Substitutions in an antibody Fv against a fungal Tudor domain protein

The surface covered by this antibody consisted mostly of loops and short stretches of strand. It combined a small nonpolar patch, a cluster of polar side chains and several positive charges. It belonged to the hypervirulence associated protein TUDOR domain-containing protein from leotiomyceta, and the sequence used may represent just one domain of that protein.

Target sequence: MPQYKEGQNVRYKPVGGPDSNTPESTGCIMSVLTEPGTQAGRNVDASESRPRYEIENQNTGKTTTIYEENILGTV

Starting antibody: VH: EVQLVQSGPELKKPGASVKVSCKASGYTFTKYTMNWVRQAPGQGLEWMGWINADTGGTTYADDFKGRFVFSLDTSVSTAYLQISSLKAEDTAVYYCERGIIEDNWGQGTLVTVSS VL: DIQVTQSPSSLSASVGDRVTITCITSTDDDPIINWYQQKPGKVPKLLISGATTLQPGVPSRFSGSGSGTDFTLTISSLQPEDVATYYCLQDLGEFTTFGQGTKVEIK

Predicted complex (target, then binder):
């Protein structure tokens, strides 16, 4: 079951998870997938146990797609 | 049409400073980030960071924190890269590129640093 | 510290050969990978976005594939005009990382 939903602003690390050296980013959730589908212009895998999120980056306006474990929390 | 026109080549001595300009046209300058990319002779592309043309906020890649400064003059739709305390290893072509469409590149500016 | 490793660093192949270039990311996060071509003395040109999407005007002999950590650019039949250096780029939205490049030559 996804922990976050469309319209929420979140802090996230695009790769490597919360304990990685990846710098934090902030963005808005644009879509949530719980089954395979399309996000950020590409095919991605997703499931109820591993949801995937399309996020628009606040600073650059670029869209990315990440797994839930890379989201650090709402802002 | 989107165009990024960079300033001409620079020949500098170690310890000097240089300021490369990147004049944008064909789009609303303040709506897009501007990226800077370095390419030393015979070497690969290195992303240096970006400046947000709306907020003035910046991010620098780790290797470019310090002597490298991004700035803007929005009145003339121009981004700048300033490099202080130039070293021989700063010799490279420097590109500006528009951050939303990866295929909008300036023509590059060769900066040569030699004694 | 996010790295992208590209292999090989160079290759030499004959006209008509299938050429494969690999880009490996440091973590299994299935990030956005783009592929660029840079001909000598020219600015980089985007070939493939989002690992698989061929850009307008790019010949169909170019294709991209992969997910997770392993991403591949394939030239199905190498042509003389494909002599260039190819880069993968990991686009993390706020941060980007280029692979070190693969120089492709005709033998």
């Amino acid at each position: 079951m996804p922990q976050y939903k469309e319209g929420q602003n979140v802090r996230y690390k695009p790769v490597g998870g919360p304990d990685s050296n990846t710098p934090e980013s902030t963005g808005c959730i644009m879509s949530v997938l719980t089954e395979p589908g399309t996000q950020a212009g590409r095919n991605v895998d997703a499931s109820e146990s591993r949801p995937r999120y399309e996020i628009e980056n606040q600073n650059t306006g670029k869209t990315t797609t990440i797994y839930e474990e890379n989201i650090l929390g709402t802002v | 049409e989107v165009q990024l026109v960079q300033s001409g080549p620079e020949l500098k001595k170690p310890g000097a400073s240089v300021k490369v300009s990147c004049k944008a046209s064909g789009y609303t300058f303040t709506k897009y980030t501007m990226n800077w990319v370095r390419q030393a002779p015979g070497q690969g592309l290195e992303w240096m960071g970006w400046i947000n043309a709306d907020t003035g906020g910046t991010t620098y890649a780790d290797d470019f924190k310090g002597r490298f400064v991004f700035s803007l003059d929005t009145s003339v739709s121009t981004a700048y890269l300033q490099i202080s305390s130039l070293k021989a290893e700063d010799t490279a072509v420097y590109y500006c590129e528009r951050g939303i469409i990866e295929d909008n590149w300036g023509q590059g500016t060769l900066v040569t640093v030699s004694s | 510290d996010i790295q992208v490793t590209q292999s090989p660093s160079s290759l030499s192949a004959s006209v008509g050969d299938r050429v494969t270039i690999t880009c490996i990311t440091s973590t299994d996060d299935d990030p956005i990978i783009n592929w660029y071509q840079q001909k000598p003395g020219k600015v980089p040109k985007l070939l493939i976005s989002g690992a698989t999407t061929l850009q307008p005007g790019v010949p169909s002999r170019f294709s991209g594939s992969g997910s997770g950590t392993d991403f591949t650019l394939t030239i199905s039949s190498l042509q003389p005009e494909d002599v260039a250096t190819y880069y993968c780029l990991q686009d993390l939205g706020e941060f980007t990382t280029f692979g070190q490049g693969t120089k492709v030559e005709i033998k």

All structures here were computed, and each verdict reflected a prediction about the interface rather than a measured affinity. Antibody residues carry H: for the heavy chain or L: for the light chain and are numbered sequentially along each chain, while residues without a prefix belong to the target.

In the starting model, the light chain made most of the contacts. Its CDR-L1 loop brought aspartates up to Arg42, Arg52 and Asn70, while CDR-L3 covered Pro14 and Val15, paired with Lys62 and reached the polar cluster around Asn59. The heavy chain met Asn59 and Thr60. Each mutant was made from, and compared with, the current lead, meaning the best design up to that point.

1. The first substitution, L:p.Leu92Ile, altered a CDR-L3 leucine that rested on Pro14 and Val15. The mutant ranked far worse than the starting design, and the model could no longer place the antibody with confidence. Isoleucine is as large and as hydrophobic as leucine but branches closer to the backbone, so this site probably depended on side-chain shape.

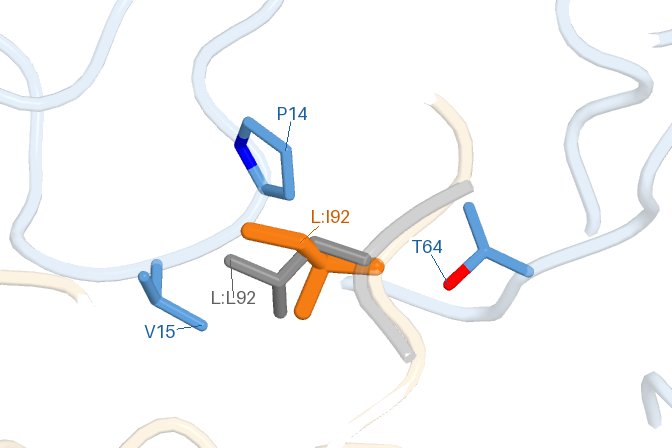
L:p.Leu92Ile is shown with the old side chain in gray, the new one in orange, and target residues Pro14, Val15 and Thr64 in blue. Dashes in these pictures mark polar contacts in a single prediction; the discussion ignores those that don't recur across predictions.

2. In H:p.Thr33Asn/H:p.Ile100Met, the original CDR-H1 threonine lay against Thr60, while the CDR-H3 isoleucine had no consistent partner on the target. Predicted binding was much weaker. No reliable binding arrangement emerged. Trading threonine for a more polar amide may have spoiled the fit against Thr60, although the methionine could also have been responsible.

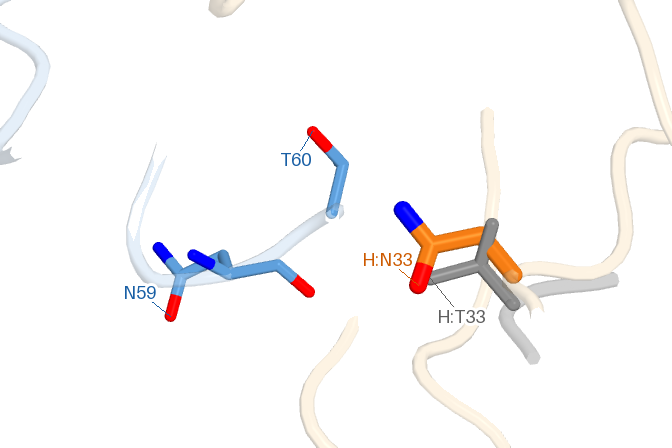
H:p.Thr33Asn is overlaid on the earlier pose, beside Asn59 and Thr60.

3. L:p.Asp91Ser replaced the CDR-L3 aspartate that formed a salt bridge with Lys62. This substitution was predicted to destabilize the complex severely, and the antibody's position became uncertain. Serine can form hydrogen bonds, but it is shorter and uncharged, so the loss of the charge pair was the likely cause.

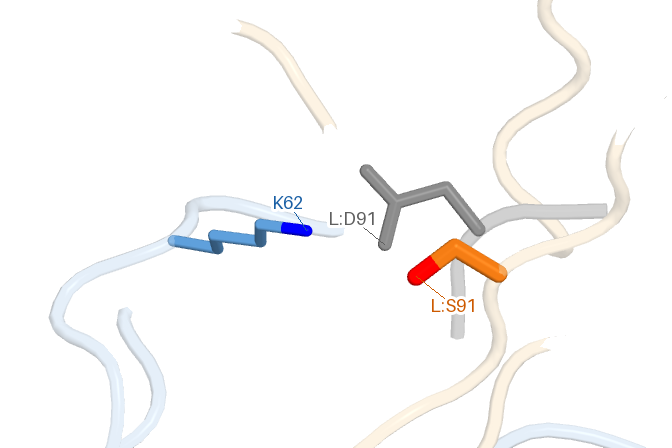
L:p.Asp91Ser appears with Lys62, superimposed on the earlier pose.

4. L:p.Asp29Phe/L:p.Pro31Phe put two aromatic rings into CDR-L1. The aspartate had touched Val15 and made hydrogen bonds to Asn70, to the backbone of Gly16 and, through its own backbone, to Arg52. The proline had only grazed Val15 and Arg42. Predicted affinity fell sharply, with no dependable structure to inspect. A phenylalanine side chain cannot reproduce the aspartate's hydrogen bonds, which offered one explanation, but removing the proline might also have changed the loop's shape.

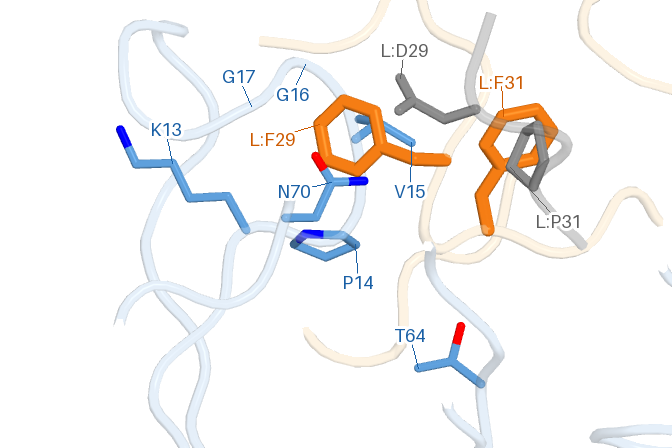
L:p.Asp29Phe/L:p.Pro31Phe is laid over the earlier pose, near Pro14, Val15, Gly16 and Asn70.

5. H:p.Gly99Asp added a side chain at a CDR-H3 position that made no regular contact with the target. It ranked far worse, and the model did not settle on a complex. The contacts did not explain this result. Glycine may have been needed to fit a tight space or to allow a particular bend in the loop.

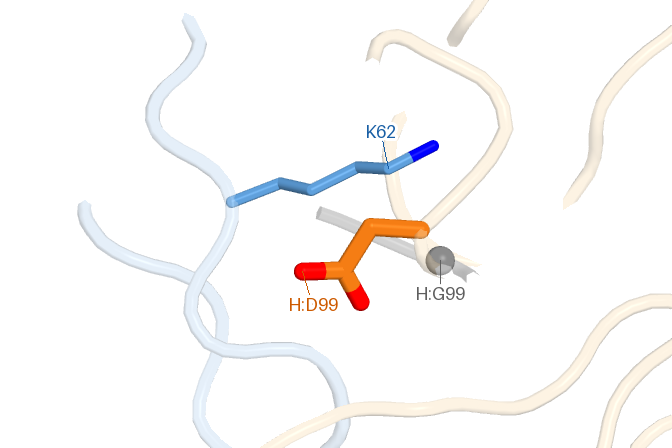
H:p.Gly99Asp is drawn on the earlier pose, together with Lys62.

6. H:p.Gly99Arg/L:p.Glu94Leu/L:p.Phe95Trp changed the same glycine along with two CDR-L3 residues. The glutamate had hydrogen-bonded to Ser25, Asn57 and Asn59, and the phenylalanine had leaned on Pro23. The combination was predicted to be very harmful. Its new contacts could not be assigned reliably. Leucine has no polar group to offer the glutamate's partners, making it a plausible cause, but the three effects could not be separated.

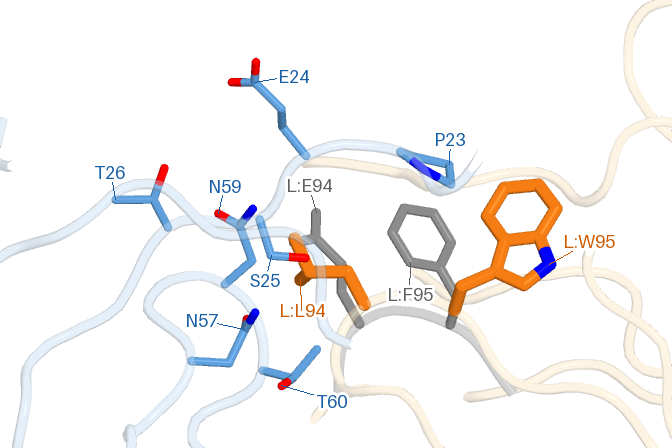
L:p.Glu94Leu/L:p.Phe95Trp is overlaid on the earlier pose, with Pro23, Ser25, Asn57 and Asn59.

7. L:p.Gly93Arg replaced a CDR-L3 glycine whose backbone formed a hydrogen bond with Thr60. Predicted binding became far weaker, and no convincing placement was found. A long, positively charged side chain was probably hard to accommodate between L:Leu92 and L:Glu94, both of which lay directly against the target.

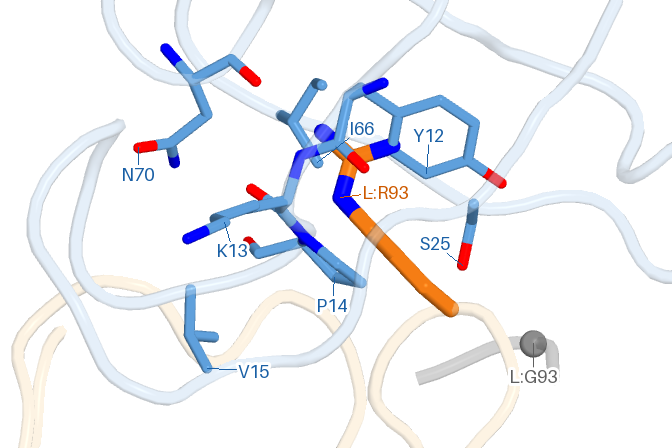
L:p.Gly93Arg is superimposed on the earlier pose, with Tyr12, Pro14, Val15 and Ser25 among the residues drawn.

8. L:p.Thr27Ile/L:p.Thr53Ile/L:p.Gly93Ser touched all three light-chain loops. L:Thr27 had sat against Gly16, L:Thr53 had brushed Gly41, and L:Gly93 had made its backbone bond to Thr60. Against the current lead, still the starting design, this mutant ranked far worse. The modelled complex was too uncertain to show why. Either isoleucine might have removed a useful hydroxyl, or the serine might have altered its loop, but none was tested alone.

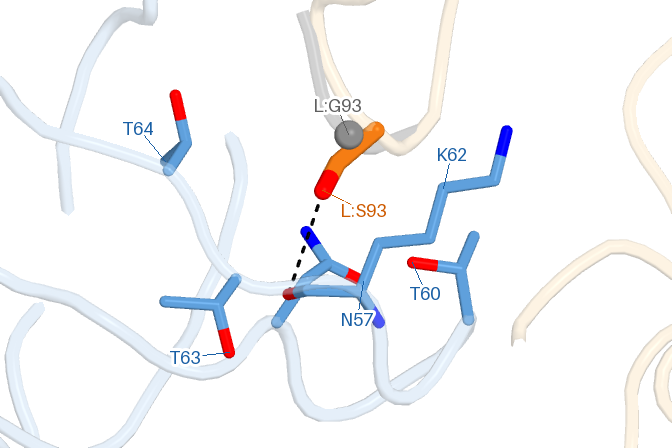
L:p.Gly93Ser is shown among Asn57, Thr60, Lys62 and Thr64.

9. L:p.Ile32Glu exchanged a hydrophobic CDR-L1 residue, which had rested on Thr64, for an acidic one. Predicted affinity rose, and the mutant became the current lead. The glutamate itself made only slight contact with Arg42. Elsewhere, the backbone of L:Asp28 gained a hydrogen bond to Arg50, and L:Glu94 settled against Asn57. An extra negative charge plausibly suited this arginine-rich region, and the added contacts suggested a small adjustment in how the loops sat.

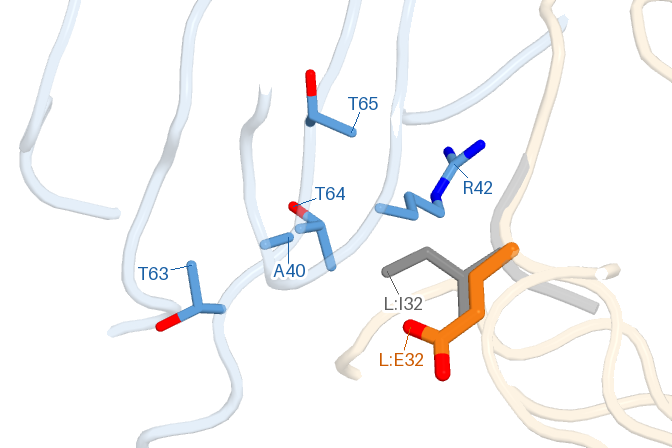
L:p.Ile32Glu appears with Ala40, Arg42 and the stretch from Thr63 to Thr65.

10. L:p.Pro31Phe was now made by itself, replacing the proline that lightly touched Val15 and Arg42. It was predicted to destabilize the complex markedly. The phenylalanine made the same marginal contacts, but its neighbours changed. L:Asp28 and L:Asp29 lost their backbone hydrogen bonds to Arg50 and Arg52, respectively, and the salt bridge from L:Asp30 moved from Arg42 to Arg52. The rigid proline had probably held the loop in a shape that let those neighbours engage.

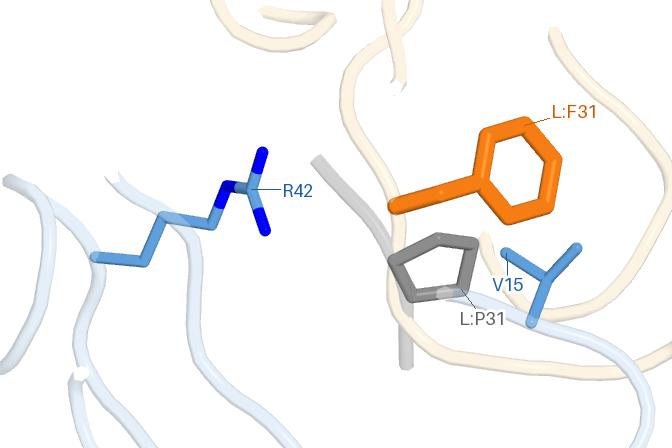
L:p.Pro31Phe is shown next to Val15 and Arg42.

11. H:p.Ile101Thr/L:p.Phe95Trp changed a CDR-H3 isoleucine with no persistent target contact and the phenylalanine that lay on Pro23. The pair ranked better, and both substitutions were carried forward. The threonine just reached Lys62, while the tryptophan spread across Pro14, Pro23, Glu24 and Ser25. Broader coverage by the larger ring was a plausible reason, although a contribution from the threonine could not be excluded. The result also suggested that the tryptophan had not been the main problem in mutant 6.

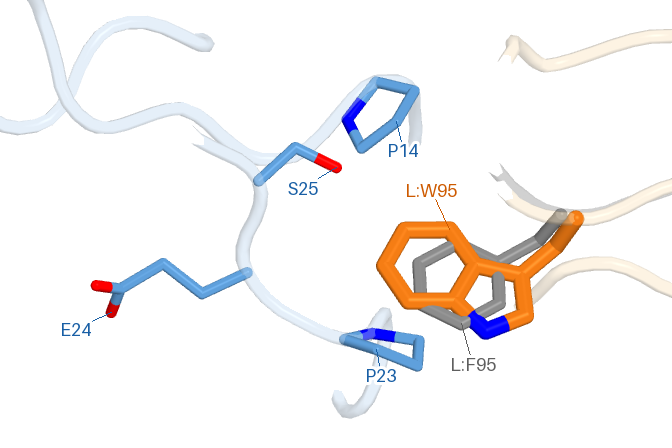
L:p.Phe95Trp is drawn with Pro14, Pro23, Glu24 and Ser25.

12. L:p.Asp28Phe/L:p.Asp30Thr/L:p.Leu92Pro came next. In the current lead, L:Asp28 skimmed Arg50 and L:Leu92 covered Pro14 and Val15, while L:Asp30 made a salt bridge with Arg42 and backbone hydrogen bonds to Arg42 and Arg52. Predicted affinity dropped steeply, leaving no trustworthy arrangement of the partners. Removing two acids near the arginines may have hurt, as may forcing a proline into CDR-L3 in place of the leucine.

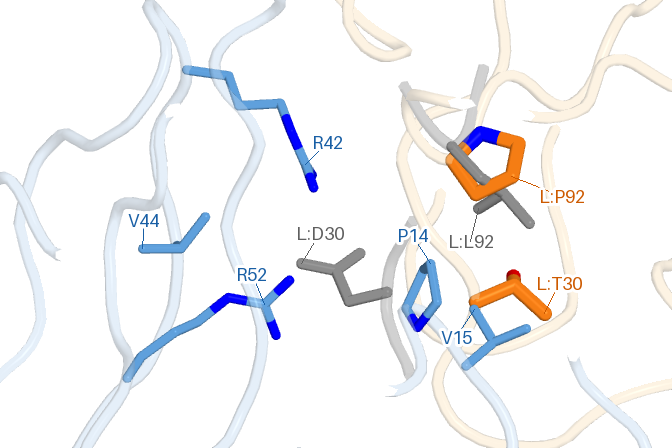
L:p.Asp30Thr/L:p.Leu92Pro is laid over the earlier pose, with Pro14, Val15, Arg42 and Arg52.

13. H:p.Asn52Ser/L:p.Asp30Glu shortened a CDR-H2 residue that hydrogen-bonded to the backbone of Asn59 and lengthened the acid paired with Arg42. The mutant ranked far worse. The serine made no lasting contact, and the glutamate kept the backbone bonds to Arg42 and Arg52 but lost the salt bridge. A contact gained between L:Ile2 and Thr22 did not compensate. Both lost interactions apparently depended on side-chain length, although their shares of the decline were unknown.

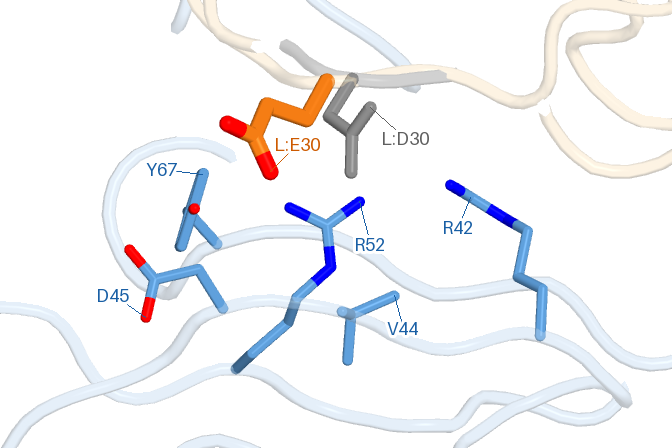
L:p.Asp30Glu appears among Arg42, Val44, Arg52 and Tyr67.

14. L:p.Asp29Gly/L:p.Asp30Asn/L:p.Gly50Leu replaced the aspartate bonded to Gly16, Arg52 and Asn70, the aspartate paired with Arg42, and a CDR-L2 glycine at the edge of that same arginine. Together they were predicted to be highly harmful, and the binding geometry was left unresolved. The loss of two negative charges facing a basic surface was a likely factor, though a more flexible CDR-L1 or the added leucine could also have mattered.

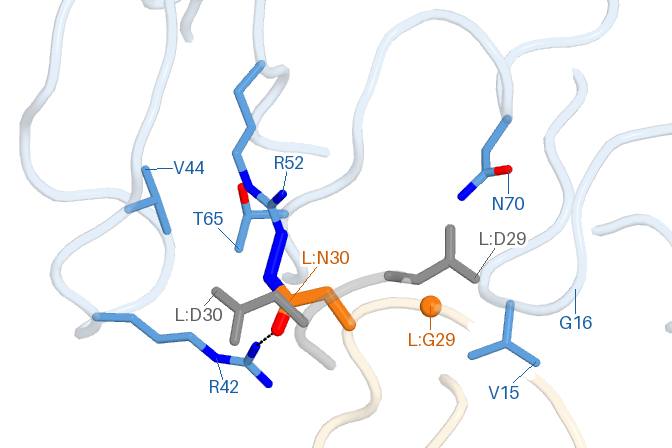
L:p.Asp29Gly/L:p.Asp30Asn is shown with Val15, Gly16, Arg42, Arg52 and Asn70.

15. H:p.Thr101Glu/L:p.Asp29Trp/L:p.Trp95His altered the threonine near Lys62, the aspartate bonded to Gly16, Arg52 and Asn70, and the tryptophan covering Pro14 and Pro23 through Ser25. Predicted binding was far weaker. The model gave no firm placement from which to read contacts. This was another unfavourable combination that removed L:Asp29, but the smaller, more polar histidine may also have given up useful packing, and the glutamate's effect remained unknown.

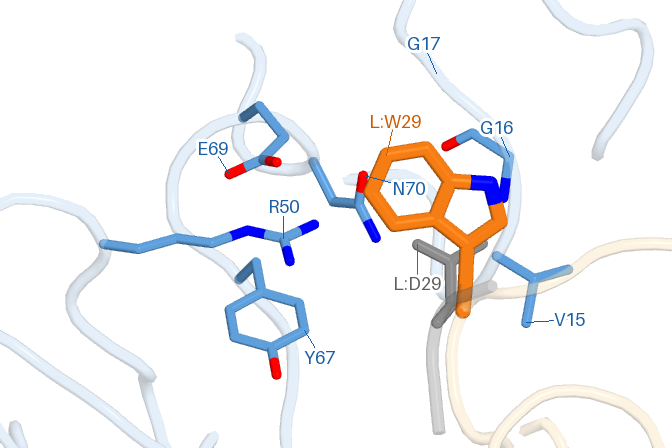
L:p.Asp29Trp is drawn near Val15, Gly16, Arg50 and Asn70.

16. H:p.Ile100Asp/L:p.Gly50Lys/L:p.Gly93Ser replaced an isoleucine without a regular target partner, the glycine that grazed Arg42, and the glycine whose backbone bonded to Thr60. The set was predicted to stabilize the complex and became the current lead. H:Asp100 made no consistent contact either. L:Lys50 lay along Gly41 and Arg42 and hydrogen-bonded to the backbone of Ala40, while L:Ser93 touched Asn57 and hydrogen-bonded to Thr60. These light-chain contacts may have supplied the gain, though no substitution was isolated. Serine evidently could fit at L:93, suggesting that mutant 8 had suffered from its other substitutions or its different background.

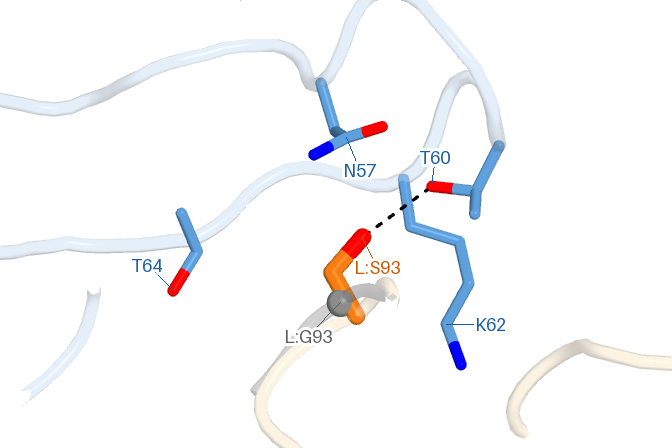
L:p.Gly93Ser appears beside Asn57, Thr60, Lys62 and Thr64.

Mutant 16 was the best design overall. It carried H:p.Ile100Asp/H:p.Ile101Thr/L:p.Ile32Glu/L:p.Gly50Lys/L:p.Gly93Ser/L:p.Phe95Trp, ranked far better than the starting antibody, and had a confidently predicted interface.

Final antibody: VH: EVQLVQSGPELKKPGASVKVSCKASGYTFTKYTMNWVRQAPGQGLEWMGWINADTGGTTYADDFKGRFVFSLDTSVSTAYLQISSLKAEDTAVYYCERGDTEDNWGQGTLVTVSS VL: DIQVTQSPSSLSASVGDRVTITCITSTDDDPEINWYQQKPGKVPKLLISKATTLQPGVPSRFSGSGSGTDFTLTISSLQPEDVATYYCLQDLSEWTTFGQGTKVEIK

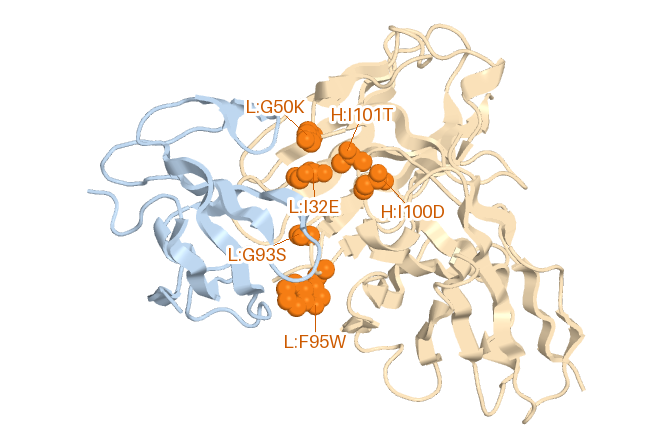
The whole final complex is shown with the target in pale blue, the antibody in pale orange, and side chains that differ from the start as orange spheres.

Against this target, the predictions favored an acidic CDR-L1 facing Arg42, Arg50 and Arg52. That meant aspartate at L:29 for its hydrogen bonds, aspartate at L:30 for its salt bridge, glutamate at L:32, and proline at L:31, probably to hold the loop's shape. In CDR-L3, they favored L:Asp91 opposite Lys62, L:Leu92 on Pro14 and Val15, and L:Glu94 among Ser25, Asn57 and Asn59. H:Thr33, H:Trp50 and H:Asn52 completed the interface at Asn59 and Thr60. A broad aromatic ring at L:95, a small polar side chain at L:93 and a lysine at L:50 reaching the target backbone were also favored, though only as parts of combinations.

The predictions disfavored combinations that stripped acids from CDR-L1, as well as single substitutions that neutralized L:Asp91, put arginine at L:93, or replaced L:Pro31 or H:Gly99, two residues with little or no direct contact. Even leucine to isoleucine at L:92 was predicted to be very harmful, so this surface appeared to call for a match in side-chain shape as well as in charge and polarity.